Researcher: The target is the competence protein ComJ from Treponema, and the sequence shown may be one domain of it. Both chains are numbered sequentially.
Target sequence: MKELDLSYKQFCIFNIGLDNPFNDWTDIQVQQGFSIRKESIAVMTISEAGILVVDILEEDIIIECSQRIIEFEFFVEANGVEIATITNSFQIQLKNGRYKIRIQLCSEYDGKDTCYISFLKLQQDERLPRYLKYDEEITKLTNFVLDGKSAT
Starting binder, an 85-residue minibinder: MDEKLKKLLEELEELANEAEDYDEESNERFKELKEAFEEHLEKYSKGEFKSIKELIKELTEFLKKRPFKSKEAQVAYKFFKALKQ

This is the structural model for those sequences.
């Protein structure tokens, strides 16, 4: 488990070494709960600020406490990814390739969030991104906006 | 001051200038962030923090009080990365 300082209601996952890895957020992207581009996924958290505990799961399991669950397709191109908040981050070594990233968010109390992250094999005919579980903060959109931009 | 840090402070000033005529809230937020970074760096250079860790801790608490804003998040991330190198 890794502990990150949470601020600005977000964290990002991106290929190691990506320049300008944070994404811009439009109103629609705030409503959908993420901003995604090819090299970087920004994910809205439940708490605005505090502590984000990140637990990397080895197994394909659903965590019972999860309040929000979303899955993304992502291409690892730098033998790993960085998982970051504004103030700190850590890296995970992964073989290059195509993954389904499942992100499960729990909030113990305001300012204490846990994020369970799995790097899974993409199954045939999956449509990604998708939510497996919505909460009240996420607007259910018919079509997600997938053309995110760097925040430069 | 580290050259990378100087460039990041200039980036914040440019963002503030870009917002000046049409987004007063963003202009003020970029200026506030730049001033906070400059103030903490100055205090550090004068020995008012015991360590770089203490500086980072204080800036982190400042950042946690700010509402969600995407463009400053990127510059802040780069600033913290440079402090930790």
């Amino acid at each position: 488990m890794k502990e990150l300082d949470l601020s600005y209601k977000q964290f990002c996952i991106f290929n190691i070494g990506l320049d300008n890895p944070f994404n811009d957020w439009t109103d629609i992207q705030v409503q959908q709960g993420f901003s995604i581009r090819k090299e970087s996924i920004a994910v809205m958290t439940i708490s605005e600020a505090g502590i984000l505990v990140v637990d990397i799961l080895e197994e394909d399991i659903i965590i019972e406490c999860s309040q929000r669950i979303i899955e993304f397709e992502f291409f690892v191109e730098a033998n790993g990814v960085e998982i970051a908040t504004i103030t700190n981050s850590f890296q995970i070594q992964l073989k290059n390739g195509r993954y389904k990233i499942r992100i499960q968010l729990c909030s113990e109390y305001d300012g204490k969030d846990t994020c369970y992250i799995s790097f899974l094999k993409l199954q045939q005919d999956e449509r990604l991104p998708r939510y497996l579980k919505y909460d009240e903060e996420i607007t259910k959109l018919t079509n997600f906006v997938l053309d995110g931009k760097s925040a430069t | 001051m580290d050259e990378k840090l100087k460039k990041l402070l200039e980036e914040l000033e440019e963002l503030a200038n870009e917002a000046e005529d049409y987004d007063e809230e963003s202009n003020e937020r970029f200026k506030e962030l730049k001033e906070a970074f400059e103030e903490h760096l100055e205090k550090y250079s004068k020995g008012e923090f015991k360590s770089i860790k203490e500086l980072i801790k204080e800036l982190t608490e400042f950042l946690k009080k700010r509402p969600f804003k995407s463009k400053e998040a990127q510059v802040a991330y780069k600033f913290f990365k440079a402090l930790k190198q």
Structures and outcomes alike are computed: each verdict comes from a structure prediction model's score for the interface, not from a laboratory assay. The first mutation is histidine in place of Leu63, in the binder's third helix. What does Leu63 touch, and how does the variant fare?

Modeller: Leu63 rests against the target's Tyr8 and Ile86. The variant underperforms the starting design in silico, so the start remains the best design so far. His63 gains a hydrogen bond to the target's Tyr8 but no longer reaches Ile86. Nearby, the binder's Lys64 loses its contact and salt bridge with the target's Asp5 and its hydrogen bond to the backbone of Gly50. A likely reason is that a polar ring replaces a greasy side chain beside nonpolar Ile86.

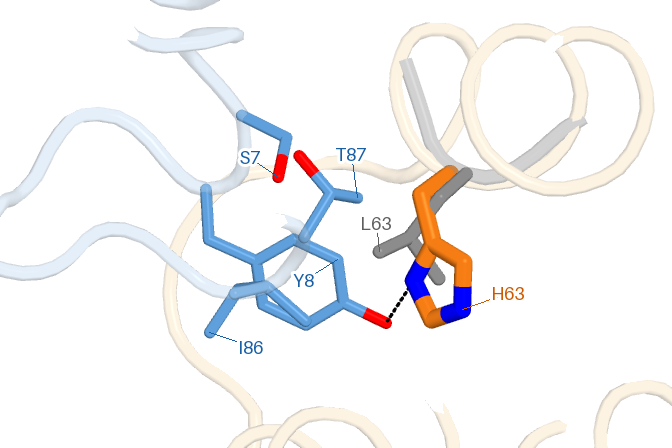
Histidine in place of Leu63, with the old side chain in gray, the new one in orange and the target's Ser7, Tyr8, Ile86 and Thr87 in blue. In every panel, a dashed line is a polar contact in that particular model; some don't hold up in repeat predictions, and the text doesn't count them.

Researcher: Next is aspartate in place of Tyr77, in the binder's fourth helix. What is the tyrosine doing there?

Modeller: Tyr77 lies against the target's Pro21, Phe22 and Ile86, and it hydrogen-bonds to the target's Glu82. With aspartate the design is expected to be a much weaker binder, and the mutation is dropped. The model does not place Asp77 reliably enough to assign it any contacts. The probable cause is that a small, negatively charged group suits neither the nonpolar surface nor the nearby acidic Glu82.

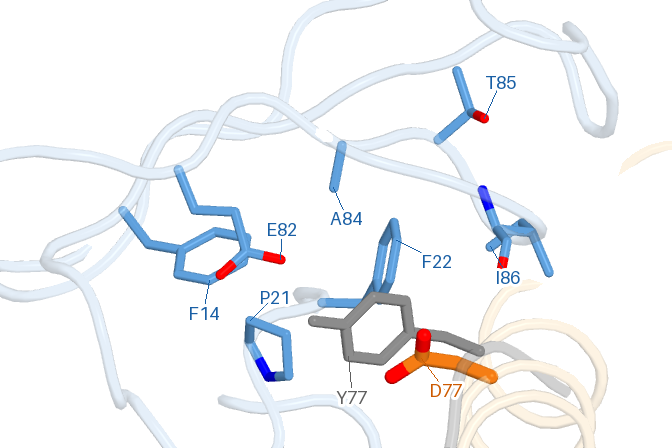
Aspartate in place of Tyr77, shown with the target's Phe14, Pro21, Phe22, Glu82, Ala84, Thr85 and Ile86.

Researcher: Then methionine in place of Glu72, near the start of the fourth helix. What does the glutamate contribute?

Modeller: Glu72 contacts the target's Tyr8 and hydrogen-bonds to it. The methionine variant scores below the best design so far, which stays unchanged. Met72 makes no lasting contact with the target. The binder's Lys71 picks up Thr152 of the target, but the binder's Thr60 loses Asp5, and Leu63 loses both Tyr8 and Ile86. Methionine cannot replace the hydrogen bond to Tyr8 through its side chain, which may be part of the cost.

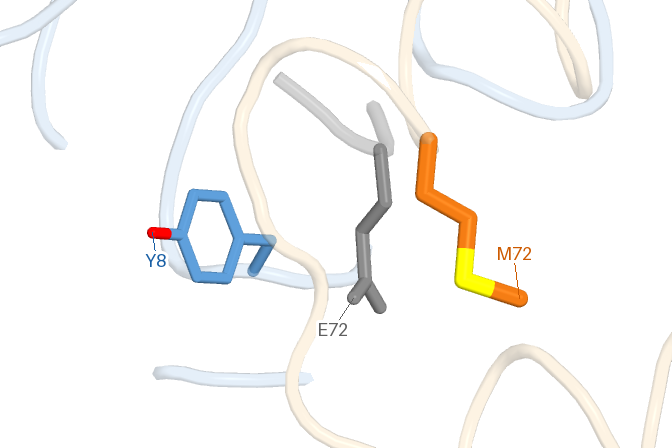
Methionine in place of Glu72, shown with the target's Tyr8.

Researcher: What about histidine in place of Ser70, in the loop between the third and fourth helices?

Modeller: Ser70 hydrogen-bonds to the target's Asp24 and sits against Asp24 and Trp25. The variant outperforms the starting design in silico, so His70 is carried forward and this becomes the best design so far. Yet in this model His70 keeps no lasting contact with the target, and no contact elsewhere is recorded as changing. The contacts therefore do not explain the gain.

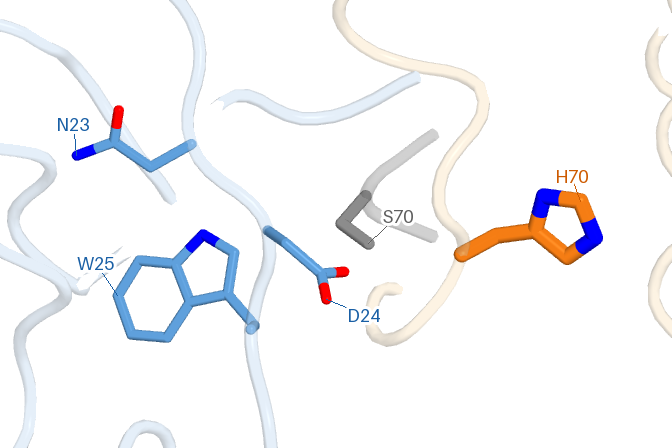
Histidine in place of Ser70, shown with the target's Asn23, Asp24 and Trp25.

Researcher: With His70 in place, take phenylalanine in place of Gln74, in the fourth helix. What does the glutamine hold on to?

Modeller: Quite a lot. Its side chain hydrogen-bonds to the target backbone at Asn20, Phe22 and Ala151, and also to Ser150, while touching the first three residues. Phenylalanine is expected to reduce affinity, so Gln74 stays. Phe74 rests against the target's Asn20, Ala151 and Thr152 but forms none of those hydrogen bonds. Its nonpolar ring probably cannot satisfy a site rich in polar backbone groups.

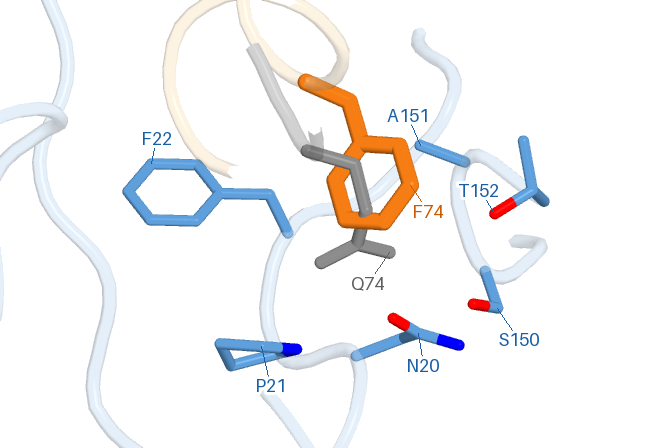
Phenylalanine in place of Gln74, shown with the target's Asn20, Pro21, Phe22, Ser150, Ala151 and Thr152.

Researcher: Back to the third helix: glutamate in place of Leu63, which still touches the target's Tyr8 and Ile86?

Modeller: This variant scores far below the best design so far, and the leucine is kept. Glu63 still touches Tyr8 and Ile86 and adds Thr87, so contact alone is not enough. Around it, the binder's Lys64 loses Ala49 and its hydrogen bond to the Gly50 backbone, and Arg66 loses its hydrogen bond to Tyr8. The likely problem is a negative charge set against nonpolar Ile86.

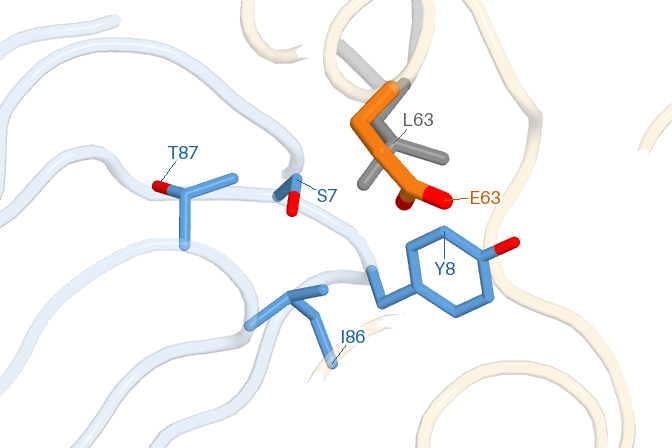
Glutamate in place of Leu63, shown with the target's Ser7, Tyr8, Ile86 and Thr87.

Researcher: Valine in place of Tyr77 keeps the site nonpolar but shrinks the side chain. The tyrosine's partners are still Pro21, Phe22, Ile86 and Glu82 on the target. Does valine suffice?

Modeller: It is predicted to bind much more weakly, so Tyr77 remains. Val77 touches the target's Phe22 and Ile86 but loses Pro21 and the hydrogen bond to Glu82. The binder's Arg66 also lets go of Tyr8, and Gln74 no longer touches Phe22. Valine appears too small to cover the same surface, and it has no polar group to offer Glu82.

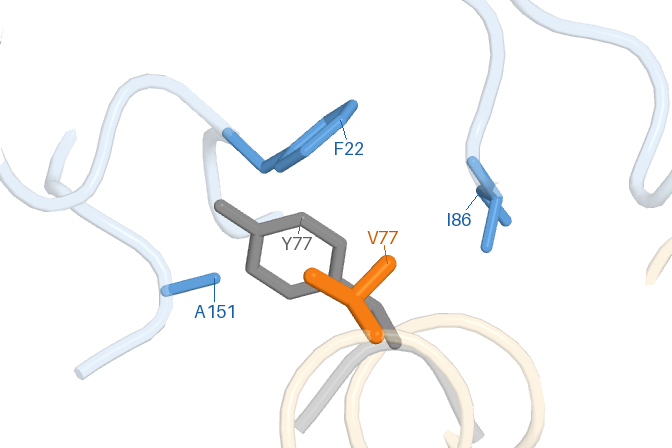
Valine in place of Tyr77, with the old binder laid onto the new pose and the target's Phe22, Ile86 and Ala151 shown.

Researcher: Methionine in place of Tyr77 is longer than valine. How does it compare with the tyrosine, which covers Pro21, Phe22 and Ile86 and bonds to Glu82?

Modeller: The methionine variant also underperforms by a wide margin in silico, and the best design so far does not change. Met77 touches all three of those nonpolar target residues and adds Phe14. What it lacks is the hydrogen bond to Glu82. Since the nonpolar contacts survive, the loss of tyrosine's polar group, its aromatic ring or both may account for the drop.

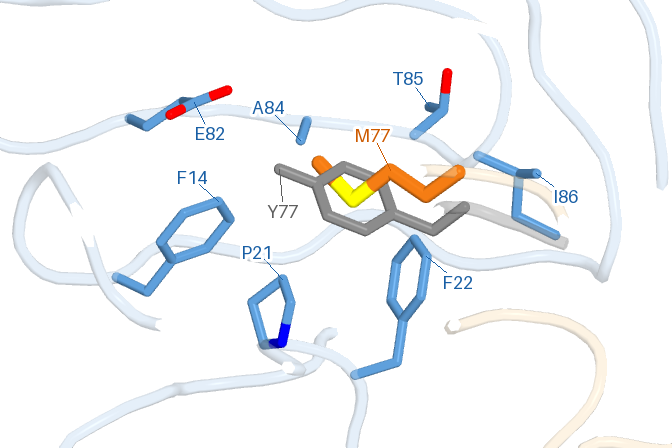
Methionine in place of Tyr77, shown with the target's Phe14, Pro21, Phe22, Glu82, Ala84, Thr85 and Ile86.

Researcher: Now glutamine in place of Leu63, polar but uncharged. The leucine's contacts are Tyr8 and Ile86, as before?

Modeller: Yes, both on the target. Glutamine is expected to make a weaker binder, though the drop is smaller than with glutamate, and Leu63 is retained. Gln63 hydrogen-bonds to Tyr8 and touches it, but loses Ile86. The binder's Lys64 also gives up its hydrogen bond to the Gly50 backbone, and Gln74 gives up the one to Ala151. As with histidine, a new polar bond to Tyr8 does not seem to repay the lost nonpolar contact.

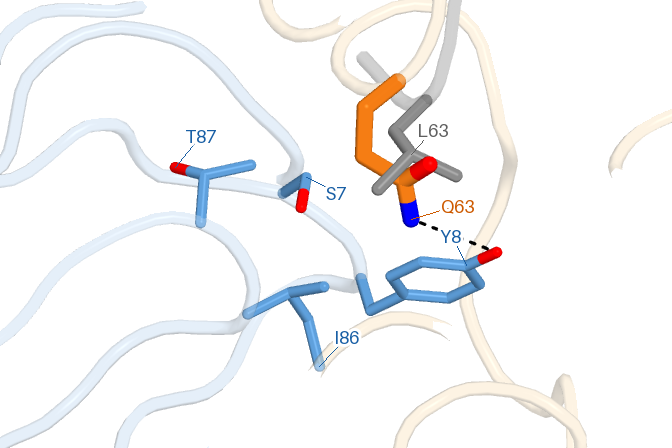
Glutamine in place of Leu63, shown with the target's Ser7, Tyr8, Ile86 and Thr87.

Researcher: Glutamate in place of Tyr77 is next. It is longer than aspartate and carries the same charge. What happens to the tyrosine's contacts with Pro21, Phe22, Ile86 and Glu82?

Modeller: The variant lands far below the best design so far, so the mutation is set aside. Glu77 still touches the target's Phe22 and Ile86, but Pro21 and the hydrogen bond to Glu82 are gone. Elsewhere there are gains: the backbone of the binder's Phe68 bonds to Glu48, and Gln74 bonds to Asp24. There are losses too: Arg66 loses its bond to Tyr8, Ala73 loses Ile86 and Gln74 loses contact with Asn20. Placing a negative charge near the target's own Glu82 is a plausible fault.

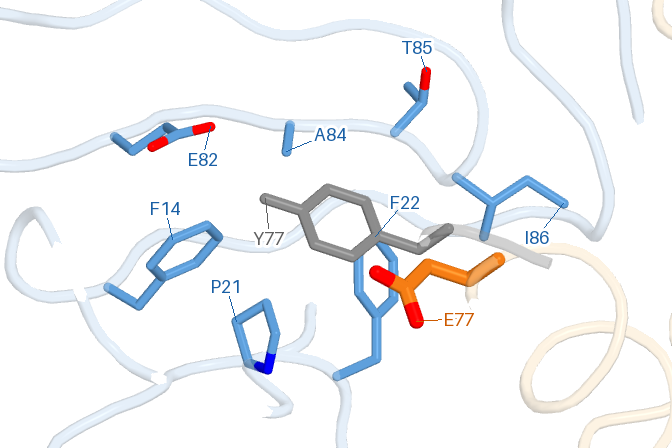
Glutamate in place of Tyr77, shown with the target's Phe14, Pro21, Phe22, Glu82, Ala84, Thr85 and Ile86.

Researcher: Here is a mutation that keeps the charge: arginine in place of Lys64, in the third helix. What does the lysine do?

Modeller: Lys64 forms a salt bridge with the target's Asp5, touches Asp5, Ala49 and Gly50, and hydrogen-bonds to the Gly50 backbone. Arginine is expected to reduce affinity sharply, and the lysine stays. Arg64 keeps the salt bridge to Asp5 but loses Ala49 and Gly50 altogether. Positive charge alone is evidently not enough in the model; the bulkier arginine may fit less well beside Gly50.

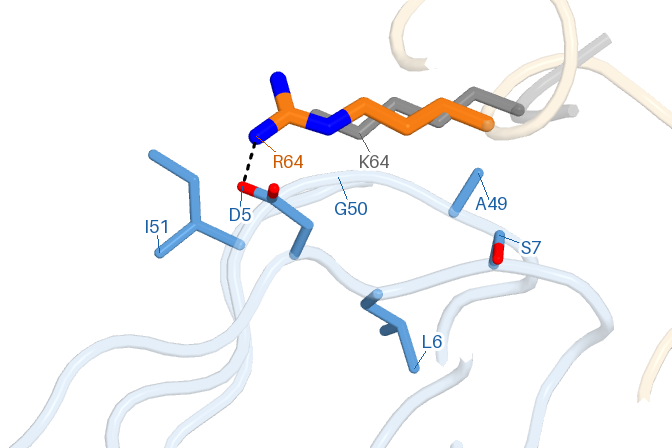
Arginine in place of Lys64, shown with the target's Asp5, Leu6, Ser7, Ala49, Gly50 and Ile51.

Researcher: And tyrosine in place of Lys71, in the loop just before the fourth helix?

Modeller: Lys71 makes only glancing contact with the target's Asp24 and Thr152. The tyrosine variant scores below the best design so far, which is left as it is. Tyr71 grazes Thr152 and no longer meets Asp24. Removing a positive charge near an acidic target residue may explain the loss, although the contacts at stake are slim.

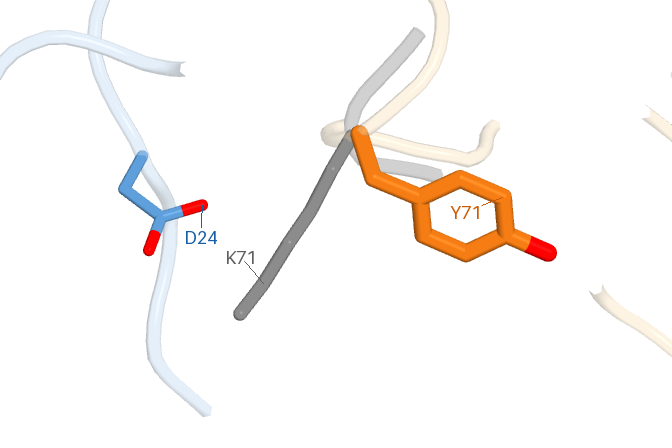
Tyrosine in place of Lys71, shown with the target's Asp24.

Researcher: Asparagine in place of Gln74 keeps the amide group on a shorter side chain. The glutamine bonds to the target backbone at Asn20, Phe22 and Ala151, and to Ser150. What does the model say?

Modeller: The variant is expected to be a stronger binder than the best design so far, so Asn74 joins His70 and the pair is carried forward. Asn74 keeps all of those hydrogen bonds, losing only its packing against Ala151. The binder's Lys81 gains a hydrogen bond to Ser89, while Ala73 and Tyr77 lose contact with Ile86. The retained amide fits the polar site, but the contacts do not clearly show why the shorter side chain scores higher.

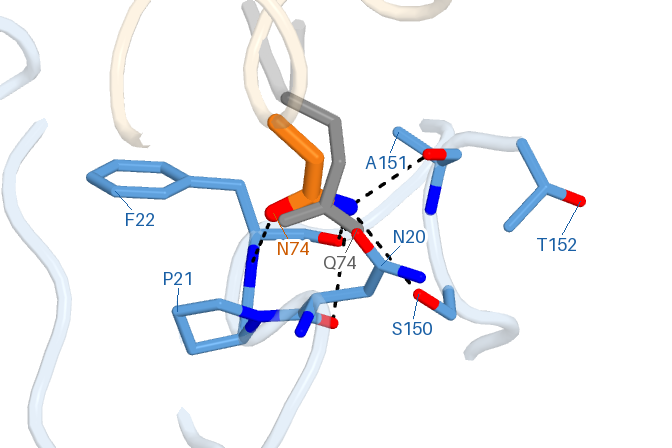
Asparagine in place of Gln74, shown with the target's Asn20, Pro21, Phe22, Ser150, Ala151 and Thr152.

Researcher: Moving to the loop after the third helix, consider leucine in place of Pro67. Does the proline do much at the interface?

Modeller: It only grazes the target's Tyr8. Even so, leucine is predicted to weaken binding greatly, and Pro67 is kept. Leu67 settles against Tyr8, and the binder's Lys78 gains a salt bridge with Asp19. Against that, Thr60 loses Asp5 and Thr87, and Leu63 loses Ile86. The bulkier side chain may disturb its neighbors, with more lost around it than it brings.

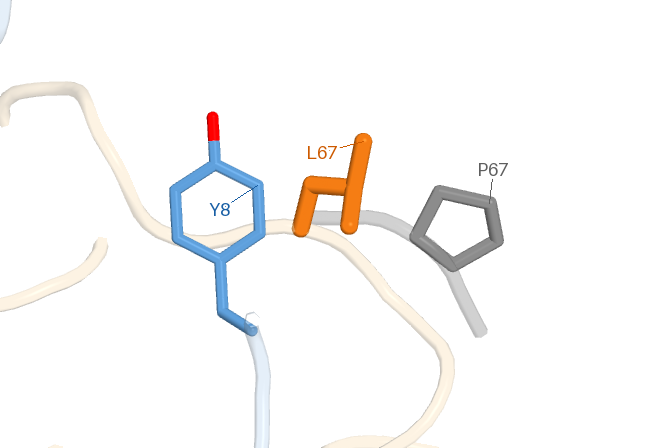
Leucine in place of Pro67, shown with the target's Tyr8.

Researcher: What about methionine in place of Arg66, at the end of the third helix?

Modeller: In the best design so far, Arg66 has only a light touch on the target's Tyr8. The methionine variant underperforms in silico, so the arginine stays. Met66 makes a hydrogen bond to Tyr8 through its backbone. The binder's Ala73 and Phe80 gain Ile86, and Lys78 gains a salt bridge with Asp19, but Thr60 loses Asp5 and Thr87, and Leu63 loses Tyr8. With gains and losses this mixed, the contacts do not settle the reason.

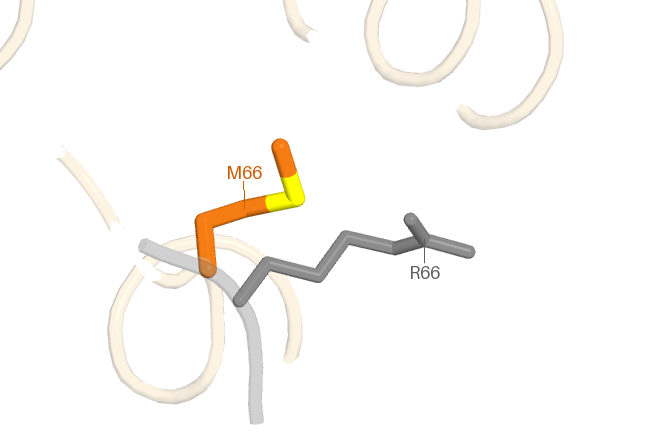
Methionine in place of Arg66, with the old binder laid onto the new pose and no target residue close enough to be drawn.

Researcher: Position 74 again, now with isoleucine in place of Asn74. The asparagine bonds to the backbone of Asn20, Phe22 and Ala151, and to Ser150?

Modeller: It does, all on the target. Isoleucine scores far below the best design so far, and Asn74 is retained. Ile74 touches the target's Asp24 and Ala151 and forms none of those hydrogen bonds. The binder's Phe68 gains a backbone bond to Glu48, and Ala73 gains Tyr8 and Ile86 while losing Phe22. Leu63 loses Ile86, and Tyr77 loses its bond to Glu82. A purely nonpolar side chain likely leaves the polar groups at this site without partners.

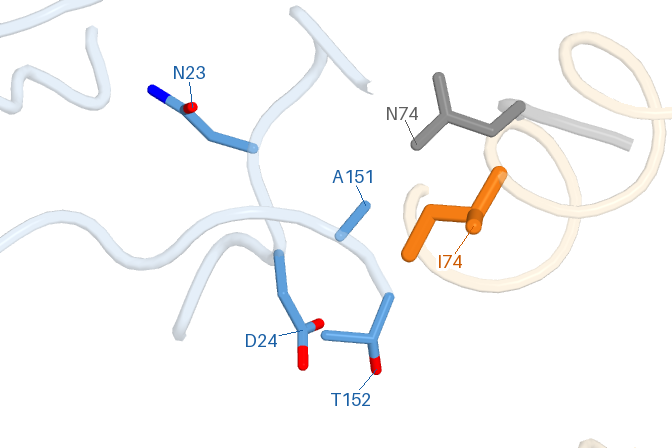
Isoleucine in place of Asn74, with the old binder laid onto the new pose and the target's Asn23, Asp24, Ala151 and Thr152 shown.

Researcher: Alanine in place of Asn74 removes the amide without adding bulk. What becomes of those same hydrogen bonds?

Modeller: They all disappear, and the variant is expected to be a far weaker binder; Asn74 holds its place. Ala74 touches only the target's Ala151. The binder's Tyr77 gains Ile86 but loses its bond to Glu82, Lys71 loses a salt bridge with Asp24, and Lys78 loses its bond to Asn20. Because alanine is small, crowding is an unlikely culprit, which points to the missing amide.

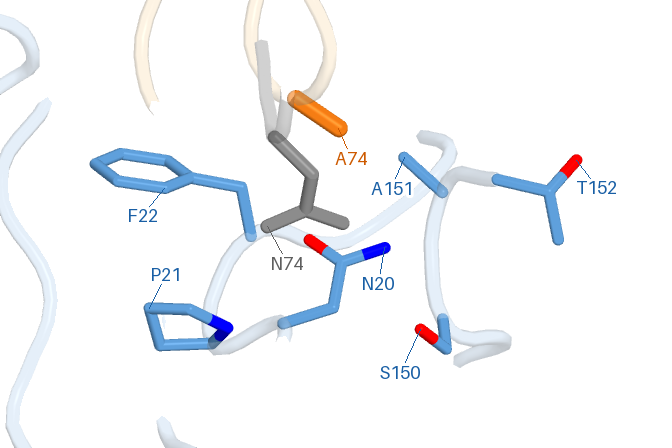
Alanine in place of Asn74, shown with the target's Asn20, Pro21, Phe22, Ser150, Ala151 and Thr152.

Researcher: Histidine in place of Leu63 appears earlier in the starting design. With His70 and Asn74 now present, does the same mutation behave differently? The leucine still meets Tyr8 and Ile86.

Modeller: It again falls short, this time by a large margin, and Leu63 stays. His63 hydrogen-bonds to the target's Tyr8 and here keeps contact with Ile86 as well. The binder's Lys64 loses contact with Gly50, and Lys81 loses its bond to Ser89. The polar ring still appears to be a poor substitute for leucine beside Ile86, even when it touches that residue.

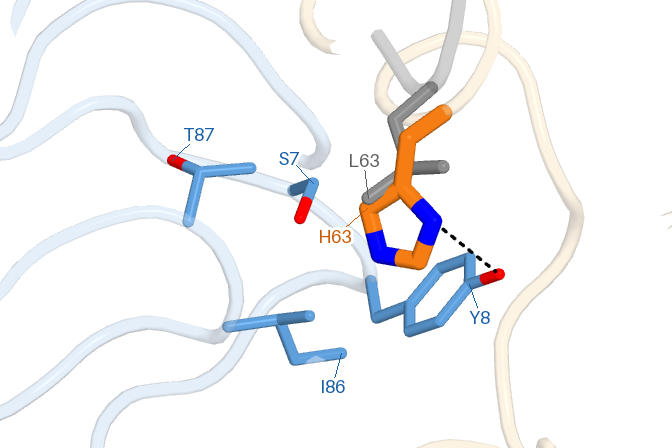
Histidine in place of Leu63 in the design carrying His70 and Asn74, shown with the target's Ser7, Tyr8, Ile86 and Thr87.

Researcher: Now glycine in place of Pro67, the loop residue that just grazes the target's Tyr8. What does the model predict?

Modeller: The glycine variant outperforms the best design so far in silico, and Gly67 is carried forward with His70 and Asn74. Gly67 itself has only faint contact with the target's Tyr8, Lys9 and Glu48. The changes are in its neighbors: the binder's Lys69 now touches Tyr8 and bonds to Gln10 through its backbone, and His70 hydrogen-bonds to Asp24, while Phe68 leaves Tyr8. Glycine's small size may let the loop settle more closely on the target.

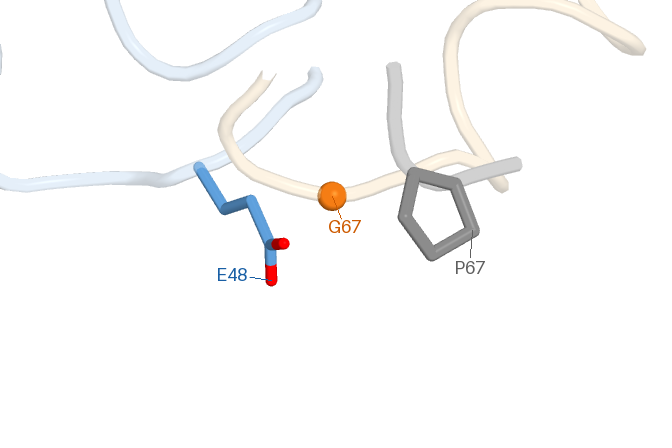
Glycine in place of Pro67, shown with the target's Glu48.

Researcher: Which design stands as the best overall, and what does it carry?

Modeller: It is the one with glycine in place of Pro67, histidine in place of Ser70 and asparagine in place of Gln74. It scores far above the starting design, and the model is confident in its interface.
Final binder sequence: MDEKLKKLLEELEELANEAEDYDEESNERFKELKEAFEEHLEKYSKGEFKSIKELIKELTEFLKKRGFKHKEANVAYKFFKALKQ

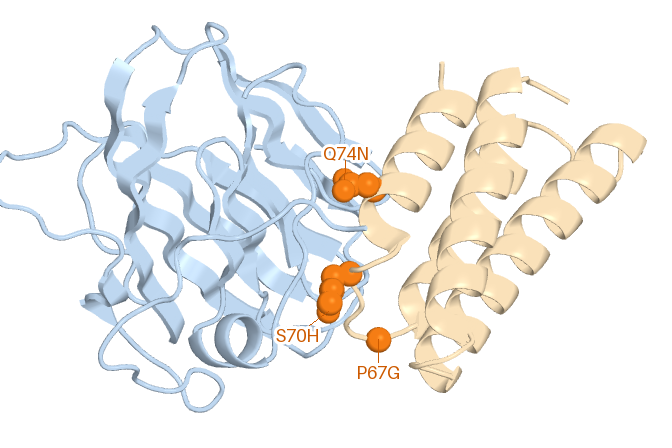
The whole final complex, with the target in pale blue, the binder in pale orange and the side chains that differ from the start as orange spheres.

Researcher: What, then, does this target want from a binder?

Modeller: The predictions favor a nonpolar leucine at position 63, against the target's Tyr8 and Ile86; histidine, glutamine and glutamate all score lower, even where they keep contact. They favor tyrosine at 77, which combines an aromatic face for Pro21 and Phe22 with a hydrogen bond to Glu82. Valine and methionine miss that bond, and acidic residues do badly there.

Position 74 calls for a side-chain amide that bonds to the target backbone around Phe22 and Ala151 and to Ser150. Asparagine scores above glutamine, while phenylalanine, isoleucine and alanine lose the bonds and fall behind. Position 64 favors lysine specifically, for both Asp5 and the Gly50 backbone, since arginine keeps only the first.

Glutamate at 72, arginine at 66 and lysine at 71 each score above the one replacement tried, so those preferences are less certain. In the connecting loop, glycine at 67 is favored over proline, and bulky leucine is best avoided. Histidine at 70 helps too, and in the final model it meets Asp24 and Trp25, though its initial gain has no clear explanation in the contacts.

In short, the predictions favor matching each patch in kind: nonpolar against Ile86, amide against exposed backbone, positive charge near Asp5 and Asp24. They warn against acidic groups near Glu82 and against greasy side chains where backbone hydrogen bonds are needed. Whether any of these designs binds in reality remains unknown.